# Pairing a minibinder with an exposed strand of a Gls24 homolog

An exposed β-strand poses a two-part chemical problem. Its backbone offers hydrogen bonds to a partner strand, but that partner must also accommodate the side chains alongside it. On this target, the stress response regulator Gls24 homolog from Lactobacillaceae, those side chains include both acidic and basic groups, while a nearby helix mixes nonpolar surface with small polar residues.

Target sequence: MEGKTMTQENSSVATVLTYDDSVLTKIAGNTVRDVDGVLSLEGNLIDSVTDRFSDETDPSTGVKVDLDNDDKEVKLAMDAVLEYGKCIPTVFNKITTKLTQTITEMTDLKPTEIKIHVKDLQTRDEFLKKNQKKDKGEKKK

Starting minibinder, 64 residues: MRLVVVLTKRDAYALAREARLYGVRFEVGPAEDPYYLEVAMYSDSAESERRIYAALMRFFAKLN

This is the structural model for those sequences.
């Protein structure tokens, strides 16, 4: 039955818009990566393998969402490594403000909770050295 | 909106103390990792938001 069951003349068409979790994790991940003071977002799989291989092509890394399509609410959680020396409360404020702004501009969802787990504070030098050591052997001389 | 920070037990109680001093409505509860707690702070107005960030500022200043 296609197309001919529009009995209500379009003025009162019932519509249902729902999102997959991956839509929200991608939006959030891209948004937060753009915040000054965020060095990385780490996934829950930060075991030995994942540690070597931050997948920068997947913006959802380190972001979890709890999406309620019925109530149009979303809760976000992320694990972040932040830059030592930055004002952490300012970084938090930028994250929460930018996430709220972006989600309300792009969707009809309301962010009701933003949870941040600061995994570590690193200087930019420490962060780069960790990645450099994982590349292998540069320090052997 | 509910802003949640995940911290070690000691740090969570330290933040909760600052939140109380700044008049922030907050709750402390369990986190996924049992070594951590969640500190939830409620941002219902521009005033509550400012108090939350003041509490965070004081708390983080004490970490260093």
């Amino acid at each position: 039955m296609e197309g001919k069951t529009m009995t209500q003349e379009n003025s009162s068409v019932a519509t249902v818009l729902t999102y997959d979790d991956s839509v929200l994790t991608k939006i959030a991940g891209n948004t937060v990566r753009d915040v000054d003071g965020v060095l990385s977002l780490e996934g829950n799989l930060i075991d030995s393998v994942t540690d070597r291989f931050s997948d920068e092509t997947d913006p959802s890394t380190g972001v979890k969402v709890d999406l309620d399509n019925d109530d149009k609410e979303v809760k976000l959680a992320m694990d972040a490594v932040l830059e030592y020396g930055k004002c952490i409360p300012t970084v938090f404020n930028k994250i929460t403000t930018k996430l709220t702004q972006t989600i309300t501009e792009m969707t009809d969802l309301k962010p009701t909770e933003i949870k941040i787990h600061v995994k570590d504070l690193q200087t930019r030098d420490e962060f780069l050295k960790k990645n450099q050591k994982k590349d292998k052997g540069e320090k052997k001389k | 909106m509910r802003l949640v920070v995940v911290l070690t037990k000691r740090d969570a109680y330290a933040l909760a103390r600052e939140a109380r001093l700044y008049g922030v409505r907050f709750e402390v509860g369990p986190a996924e990792d049992p070594y951590y707690l969640e500190v939830a702070m409620y941002s219902d107005s521009a005033e509550s938001e400012r108090r939350i960030y003041a509490a965070l500022m004081r708390f983080f200043a004490k970490l260093n």

The binder's first strand pairs with the target's backbone at Thr112, Ile114 and Ile116, and its second helix lies against the target's surface from Cys87 to Phe92. All structures and binding effects here are computed, with no experimental measurements behind them. Each step makes one substitution in the parent sequence, meaning the best binder design so far.

## Step 1: Tyr36 to His

Changing the binder's loop residue Tyr36 to His leaves predicted affinity essentially unchanged. Tyrosine rests against the target's His117, whereas the smaller histidine only grazes it, suggesting that this contact contributes little. The parent sequence keeps tyrosine.

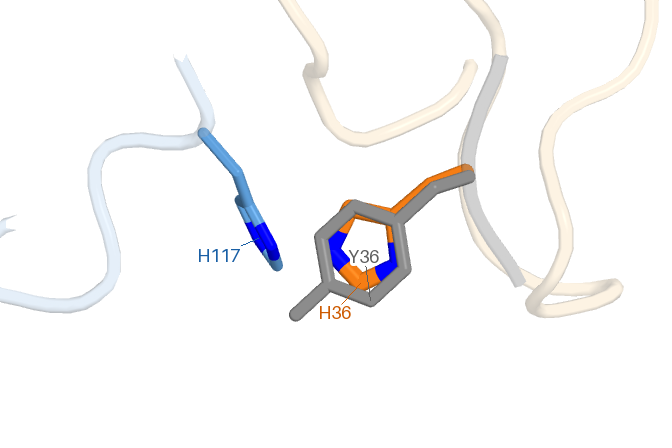
Tyr36 to His beside the target's His117, with the old side chain gray, the new one orange and the target blue. These views use one predicted model apiece and draw its polar contacts as dashes; only those that persist from model to model count as bonds in the text.

## Step 2: Val4 to Asn

Substituting Val4 to Asn, in the binder's first strand, is predicted to weaken binding greatly. Valine lies against the target's Glu113 and Lys115 while its backbone hydrogen-bonds to Ile114 and Ile116. The variant has no reliable modelled placement. A polar amide is probably a poor replacement for a side chain that favors strand geometry.

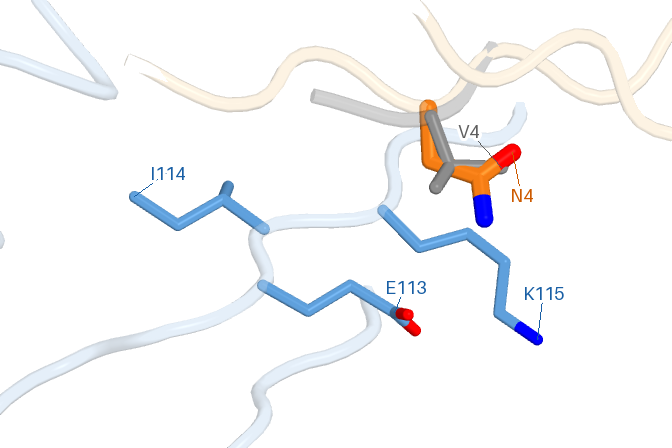
Val4 to Asn, overlaid on the parent sequence's pose, with the target's Glu113, Ile114 and Lys115.

## Step 3: Val4 to Tyr

With Val4 to Tyr at the same binder position, predicted affinity decreases sharply. No trustworthy complex emerges, so the new contacts are unknown. Tyrosine is generally comfortable in strands, which points to size: its ring may not fit where valine nestles against the target's Glu113 and Lys115. Valine stays.

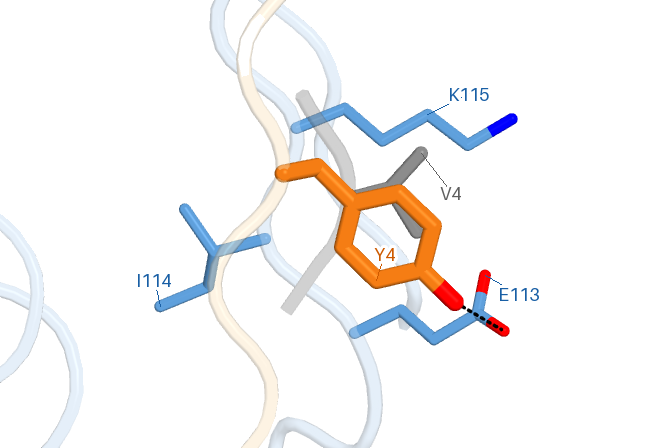
Val4 to Tyr near the target's Glu113, Ile114 and Lys115.

## Step 4: Leu3 to Lys

Changing Leu3 to Lys in the binder's first strand is predicted to strengthen binding. Leucine touches the target's Thr96; lysine keeps that contact, hydrogen-bonds to the threonine and also reaches the target's Phe92. A long hydrocarbon stem with a polar tip plausibly suits this mixed surface. Although the binder's Met1 loses contact with the target's Thr100, Lys3 enters the parent sequence.

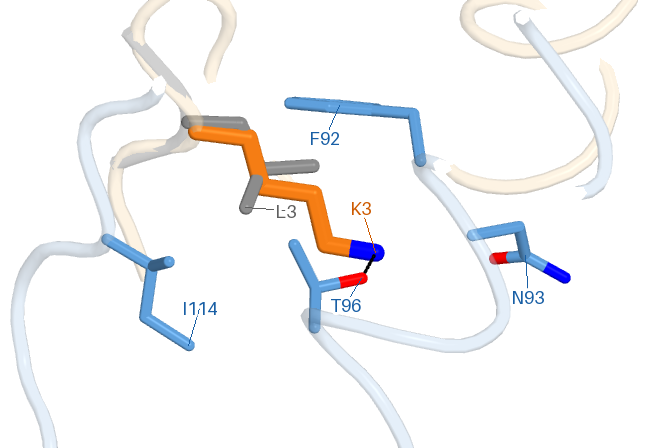
Leu3 to Lys among the target's Phe92, Asn93, Thr96 and Ile114.

## Step 5: Met1 to Val

For Met1 to Val, at the start of the binder's first strand, the predicted effect is strongly negative. Methionine touches the target's Thr112 and Ile114, but valine retains only Ile114. The short, branched side chain seems to lack the reach this position needs.

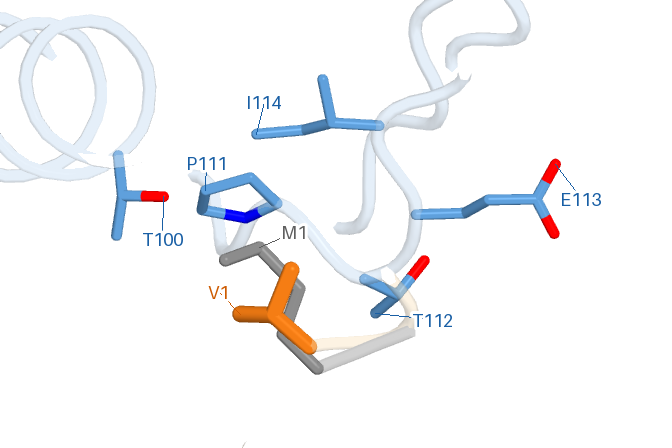
Met1 to Val with the target's Thr100 and Pro111 through Ile114.

## Step 6: Phe60 to Asn

Predicted affinity decreases steeply with Phe60 to Asn in the binder's second helix. The phenyl ring covers the target's Ile88 and Pro89, while asparagine meets only Pro89. The binder's Tyr53 also shifts from the target's Pro89 to Asn93. Losing a broad nonpolar face over a hydrophobic patch is the likely cost.

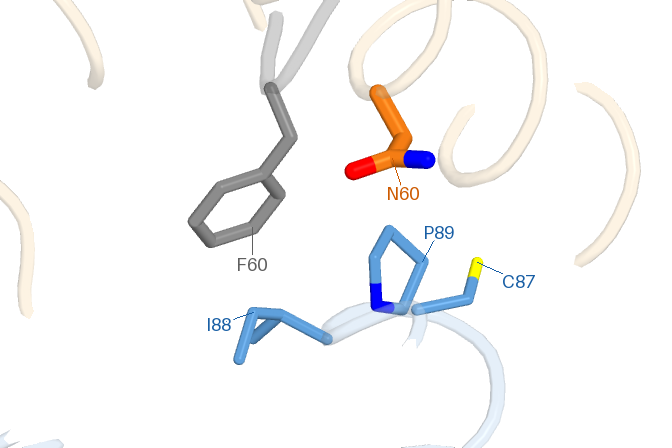
Phe60 to Asn beside the target's Cys87, Ile88 and Pro89.

## Step 7: Leu56 to Lys

Leu56 to Lys, also in the binder's second helix, has a large negative predicted effect. Leucine sits against the target's Pro89 and Phe92, and the variant cannot be placed with confidence. Unlike the binder's Lys3, a lysine here may bury its charge without finding a polar partner.

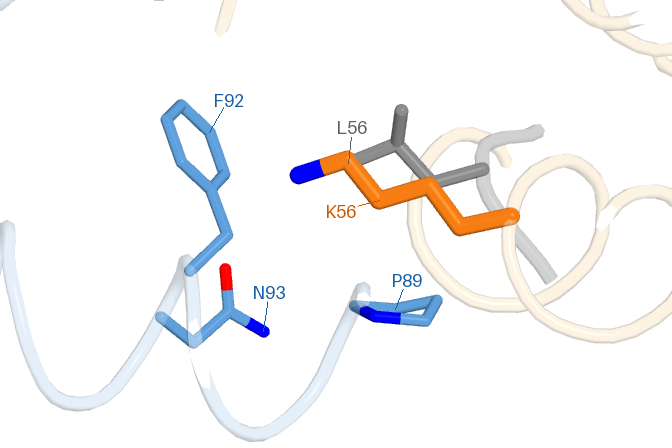
Leu56 to Lys near the target's Pro89, Phe92 and Asn93.

## Step 8: Met1 to Ile

Changing the binder's Met1 to Ile is predicted to weaken binding. Isoleucine preserves the contacts with the target's Thr112 and Ile114 and adds Pro111, so the contacts alone do not explain the loss. The penalty is smaller than with valine, perhaps because isoleucine reaches farther.

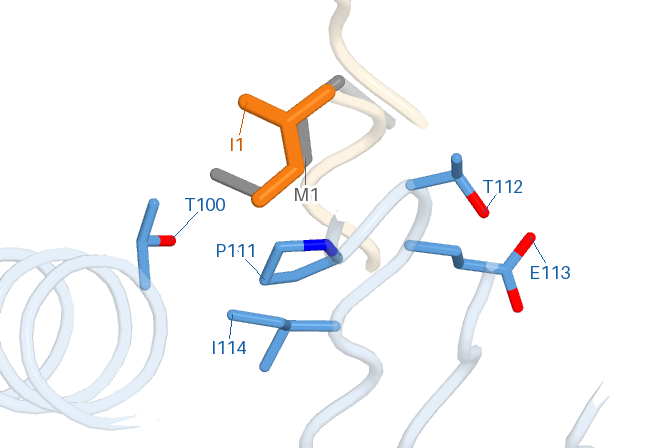
Met1 to Ile with the target's Thr100 and Pro111 through Ile114.

## Step 9: Arg2 to Gly

With Arg2 to Gly in the binder's first strand, predicted affinity decreases greatly. Arginine lies along the target's Glu113 and forms a salt bridge with it, while its backbone pairs with the target's Thr112 and Ile114. The variant's binding mode is uncertain. Glycine removes the charged side chain and probably loosens the strand too.

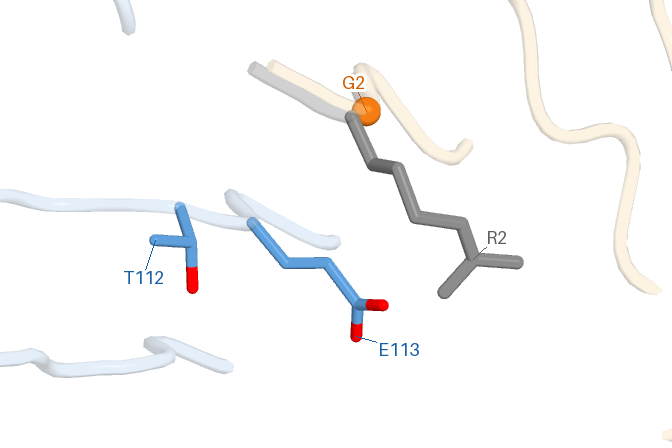
Arg2 to Gly opposite the target's Thr112 and Glu113.

## Step 10: Arg2 to Glu

Substituting the binder's Arg2 to Glu is predicted to weaken binding severely. Again there is no dependable model of the complex. Glutamate would put a negative charge beside the target's Glu113, turning attraction into repulsion. Together with glycine, it suggests that arginine's salt bridge matters, and Arg2 remains.

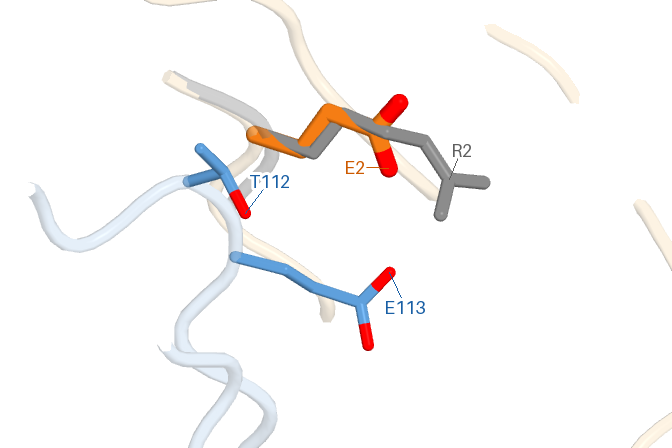
Arg2 to Glu opposite the target's Thr112 and Glu113.

## Step 11: Glu38 to Asp

With Glu38 to Asp in the binder's third strand, predicted affinity increases. Both acids touch the target's Lys115 and form a salt bridge with it, so no new contact accounts for the gain. The shorter aspartate may give up less freedom of motion on pairing. Asp38 joins Lys3 in the parent sequence.

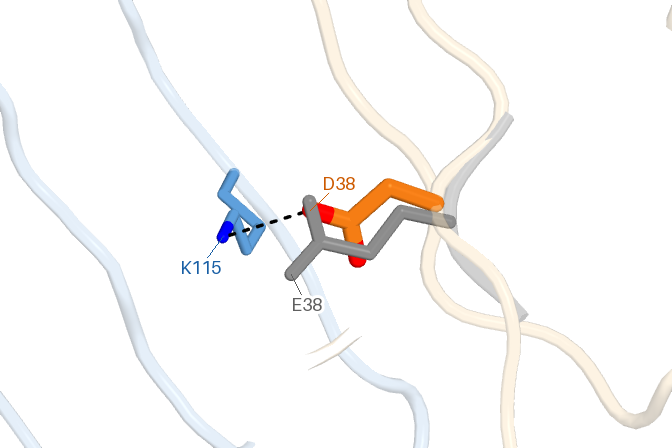
Glu38 to Asp beside the target's Lys115.

## Step 12: Val6 to Thr

Val6 to Thr, in the binder's first strand, has a strongly negative predicted effect. Threonine keeps the backbone hydrogen bonding to the target's Ile116 and the contact with His117, but loses valine's contact with Lys115. Since the two side chains have similar shapes, exchanging a methyl for a hydroxyl is the probable cause.

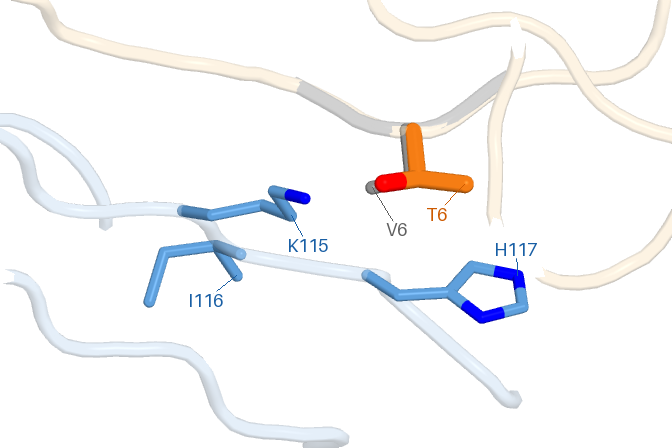
Val6 to Thr with the target's Lys115, Ile116 and His117.

## Step 13: Asp38 to Pro

When the binder's Asp38 changes to Pro, predicted affinity decreases. The salt bridge to the target's Lys115 disappears, and proline makes no lasting contact with the target. The binder's Glu32 switches its own salt bridge from the target's Lys64 to Lys115, apparently without making up the loss. Proline may also distort the strand. Asp38 is retained.

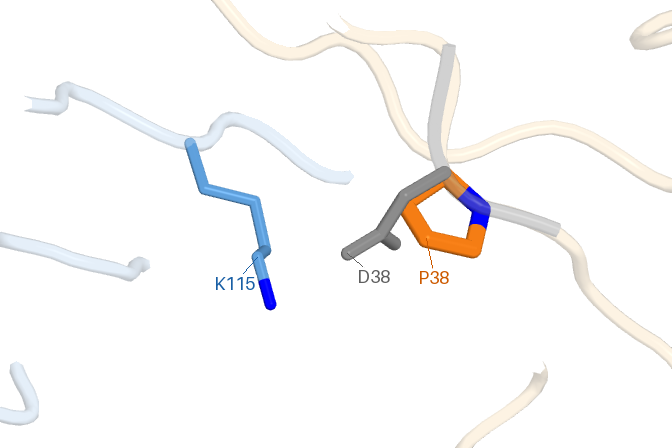
Asp38 to Pro beside the target's Lys115.

## Step 14: Val6 to Asn

Changing the binder's Val6 to Asn is predicted to weaken binding greatly. Asparagine still pairs with the target's Ile116 backbone and touches His117, even adding a hydrogen bond to that histidine. Like threonine, however, it loses the target's Lys115. Nonpolar contact with the lysine's stem appears more valuable than the added polar bond.

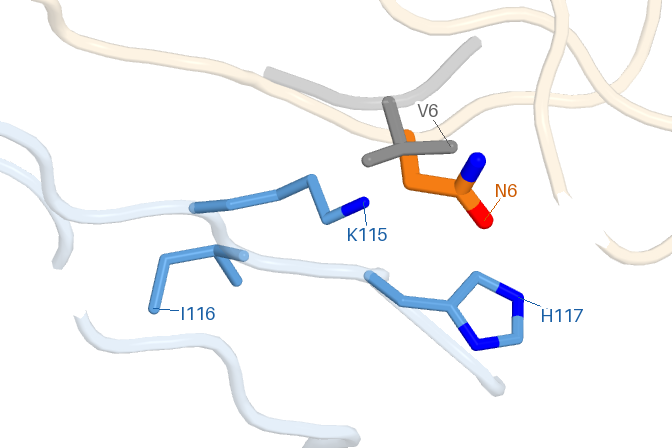
Val6 to Asn with the target's Lys115, Ile116 and His117.

## Step 15: Met1 to His

For Met1 to His at the binder's N-terminus, predicted affinity decreases sharply. In the current parent sequence, methionine lies against the target's Pro111, Thr112 and Ile114. The histidine variant yields no convincing bound arrangement. Its rigid, polar ring may be unable to follow the surface as a flexible, nonpolar chain does.

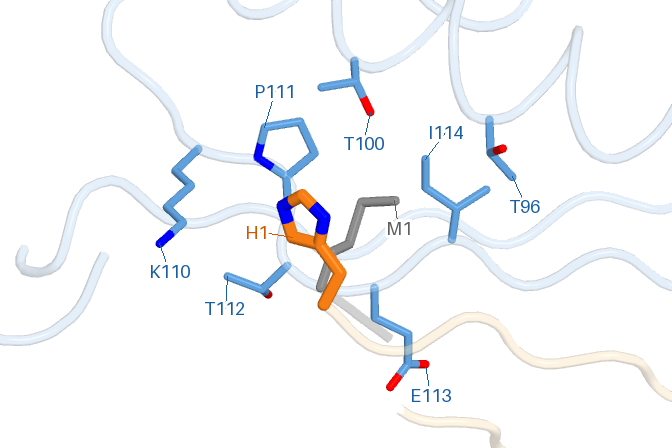
Met1 to His with the target's Thr96, Thr100 and Lys110 through Ile114.

## Step 16: Glu49 to Asp

The predicted effect of Glu49 to Asp, in the binder's second helix, is positive. Glutamate only brushes the target's Asn93, and aspartate has no persistent partner on the target. The contacts do not explain the improvement, which may be indirect. Asp49 is carried forward with Lys3 and Asp38.

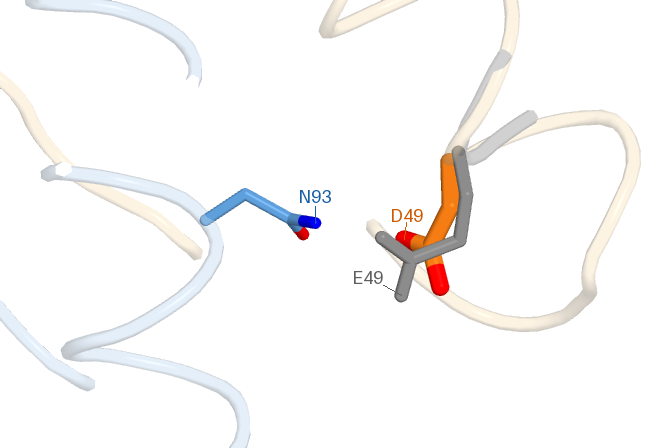
Glu49 to Asp near the target's Asn93.

## Step 17: Phe60 to Tyr

Substituting the binder's Phe60 to Tyr is predicted to weaken binding. Both rings cover the target's Ile88 and Pro89, so no lost contact explains the result. The added hydroxyl may be costly to draw out of water beside this nonpolar patch. Keeping the ring could be why tyrosine fares better than asparagine.

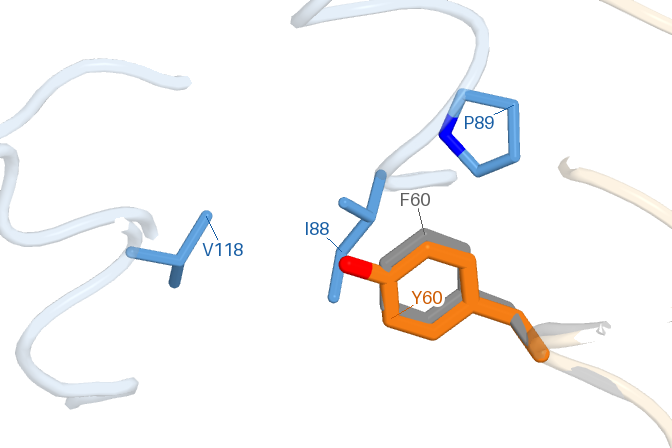
Phe60 to Tyr among the target's Ile88, Pro89 and Val118.

## Step 18: Met1 to Leu

Changing the binder's Met1 to Leu has a negative predicted effect. Leucine keeps the target's Thr112 and Ile114 but trades Pro111 for Glu113. Like isoleucine, it costs less than valine or histidine, consistent with a preference for a long nonpolar side chain, ideally unbranched. Methionine stays.

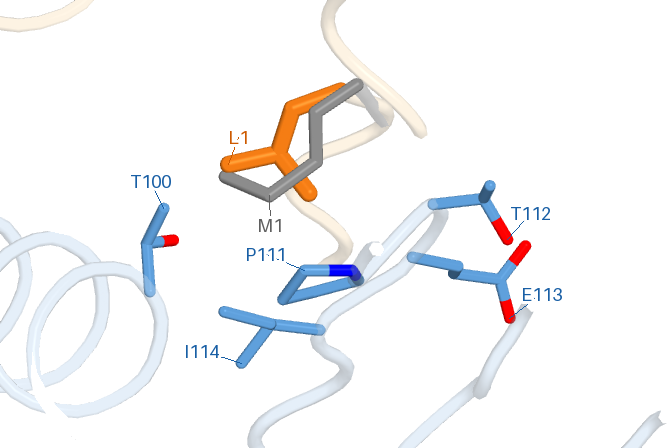
Met1 to Leu with the target's Thr100 and Pro111 through Ile114.

## The resulting design and what the target wants

The best design combines Leu3 to Lys, Glu38 to Asp and Glu49 to Asp. Its predicted affinity is much higher than the starting design's, and its interface is modelled with confidence.

Final sequence: MRKVVVLTKRDAYALAREARLYGVRFEVGPAEDPYYLDVAMYSDSAESDRRIYAALMRFFAKLN

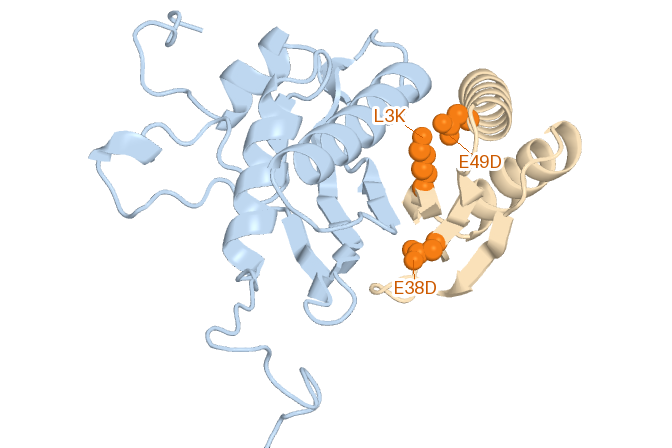
The final complex, with the target pale blue, the binder pale orange and the substituted binder side chains Lys3, Asp38 and Asp49 as orange spheres.

The predictions favor a binder strand that pairs with the target's backbone from Thr112 to Ile116, with each side chain matched to its surroundings. Binder position 1 does best with flexible, nonpolar methionine, and position 2 with arginine opposite the target's Glu113. At position 3, lysine can both touch the target's Phe92 and hydrogen-bond to Thr96. Positions 4 and 6 favor compact, nonpolar valines against the target's Lys115.

Beyond that strand, the predictions favor hydrophobic Leu56 and Phe60 on the binder's helix, covering the target's Ile88, Pro89 and Phe92. Aspartate is preferred at binder position 38, where it pairs with the target's Lys115, and for unclear reasons at position 49. Position 36 accepts tyrosine or histidine. The binder's Val5, Glu32, Tyr53 and Met57 also contact the target, but their preferences are untested.

The changes to avoid, according to these predictions, are short, branched or polar replacements for the binder's Met1, loss of the positive side chain at position 2, polar or bulky groups at position 4, polar groups at positions 6 and 60, proline at position 38 and lysine at position 56. Added polarity appears most useful where it finds a partner while preserving the nonpolar contact around it.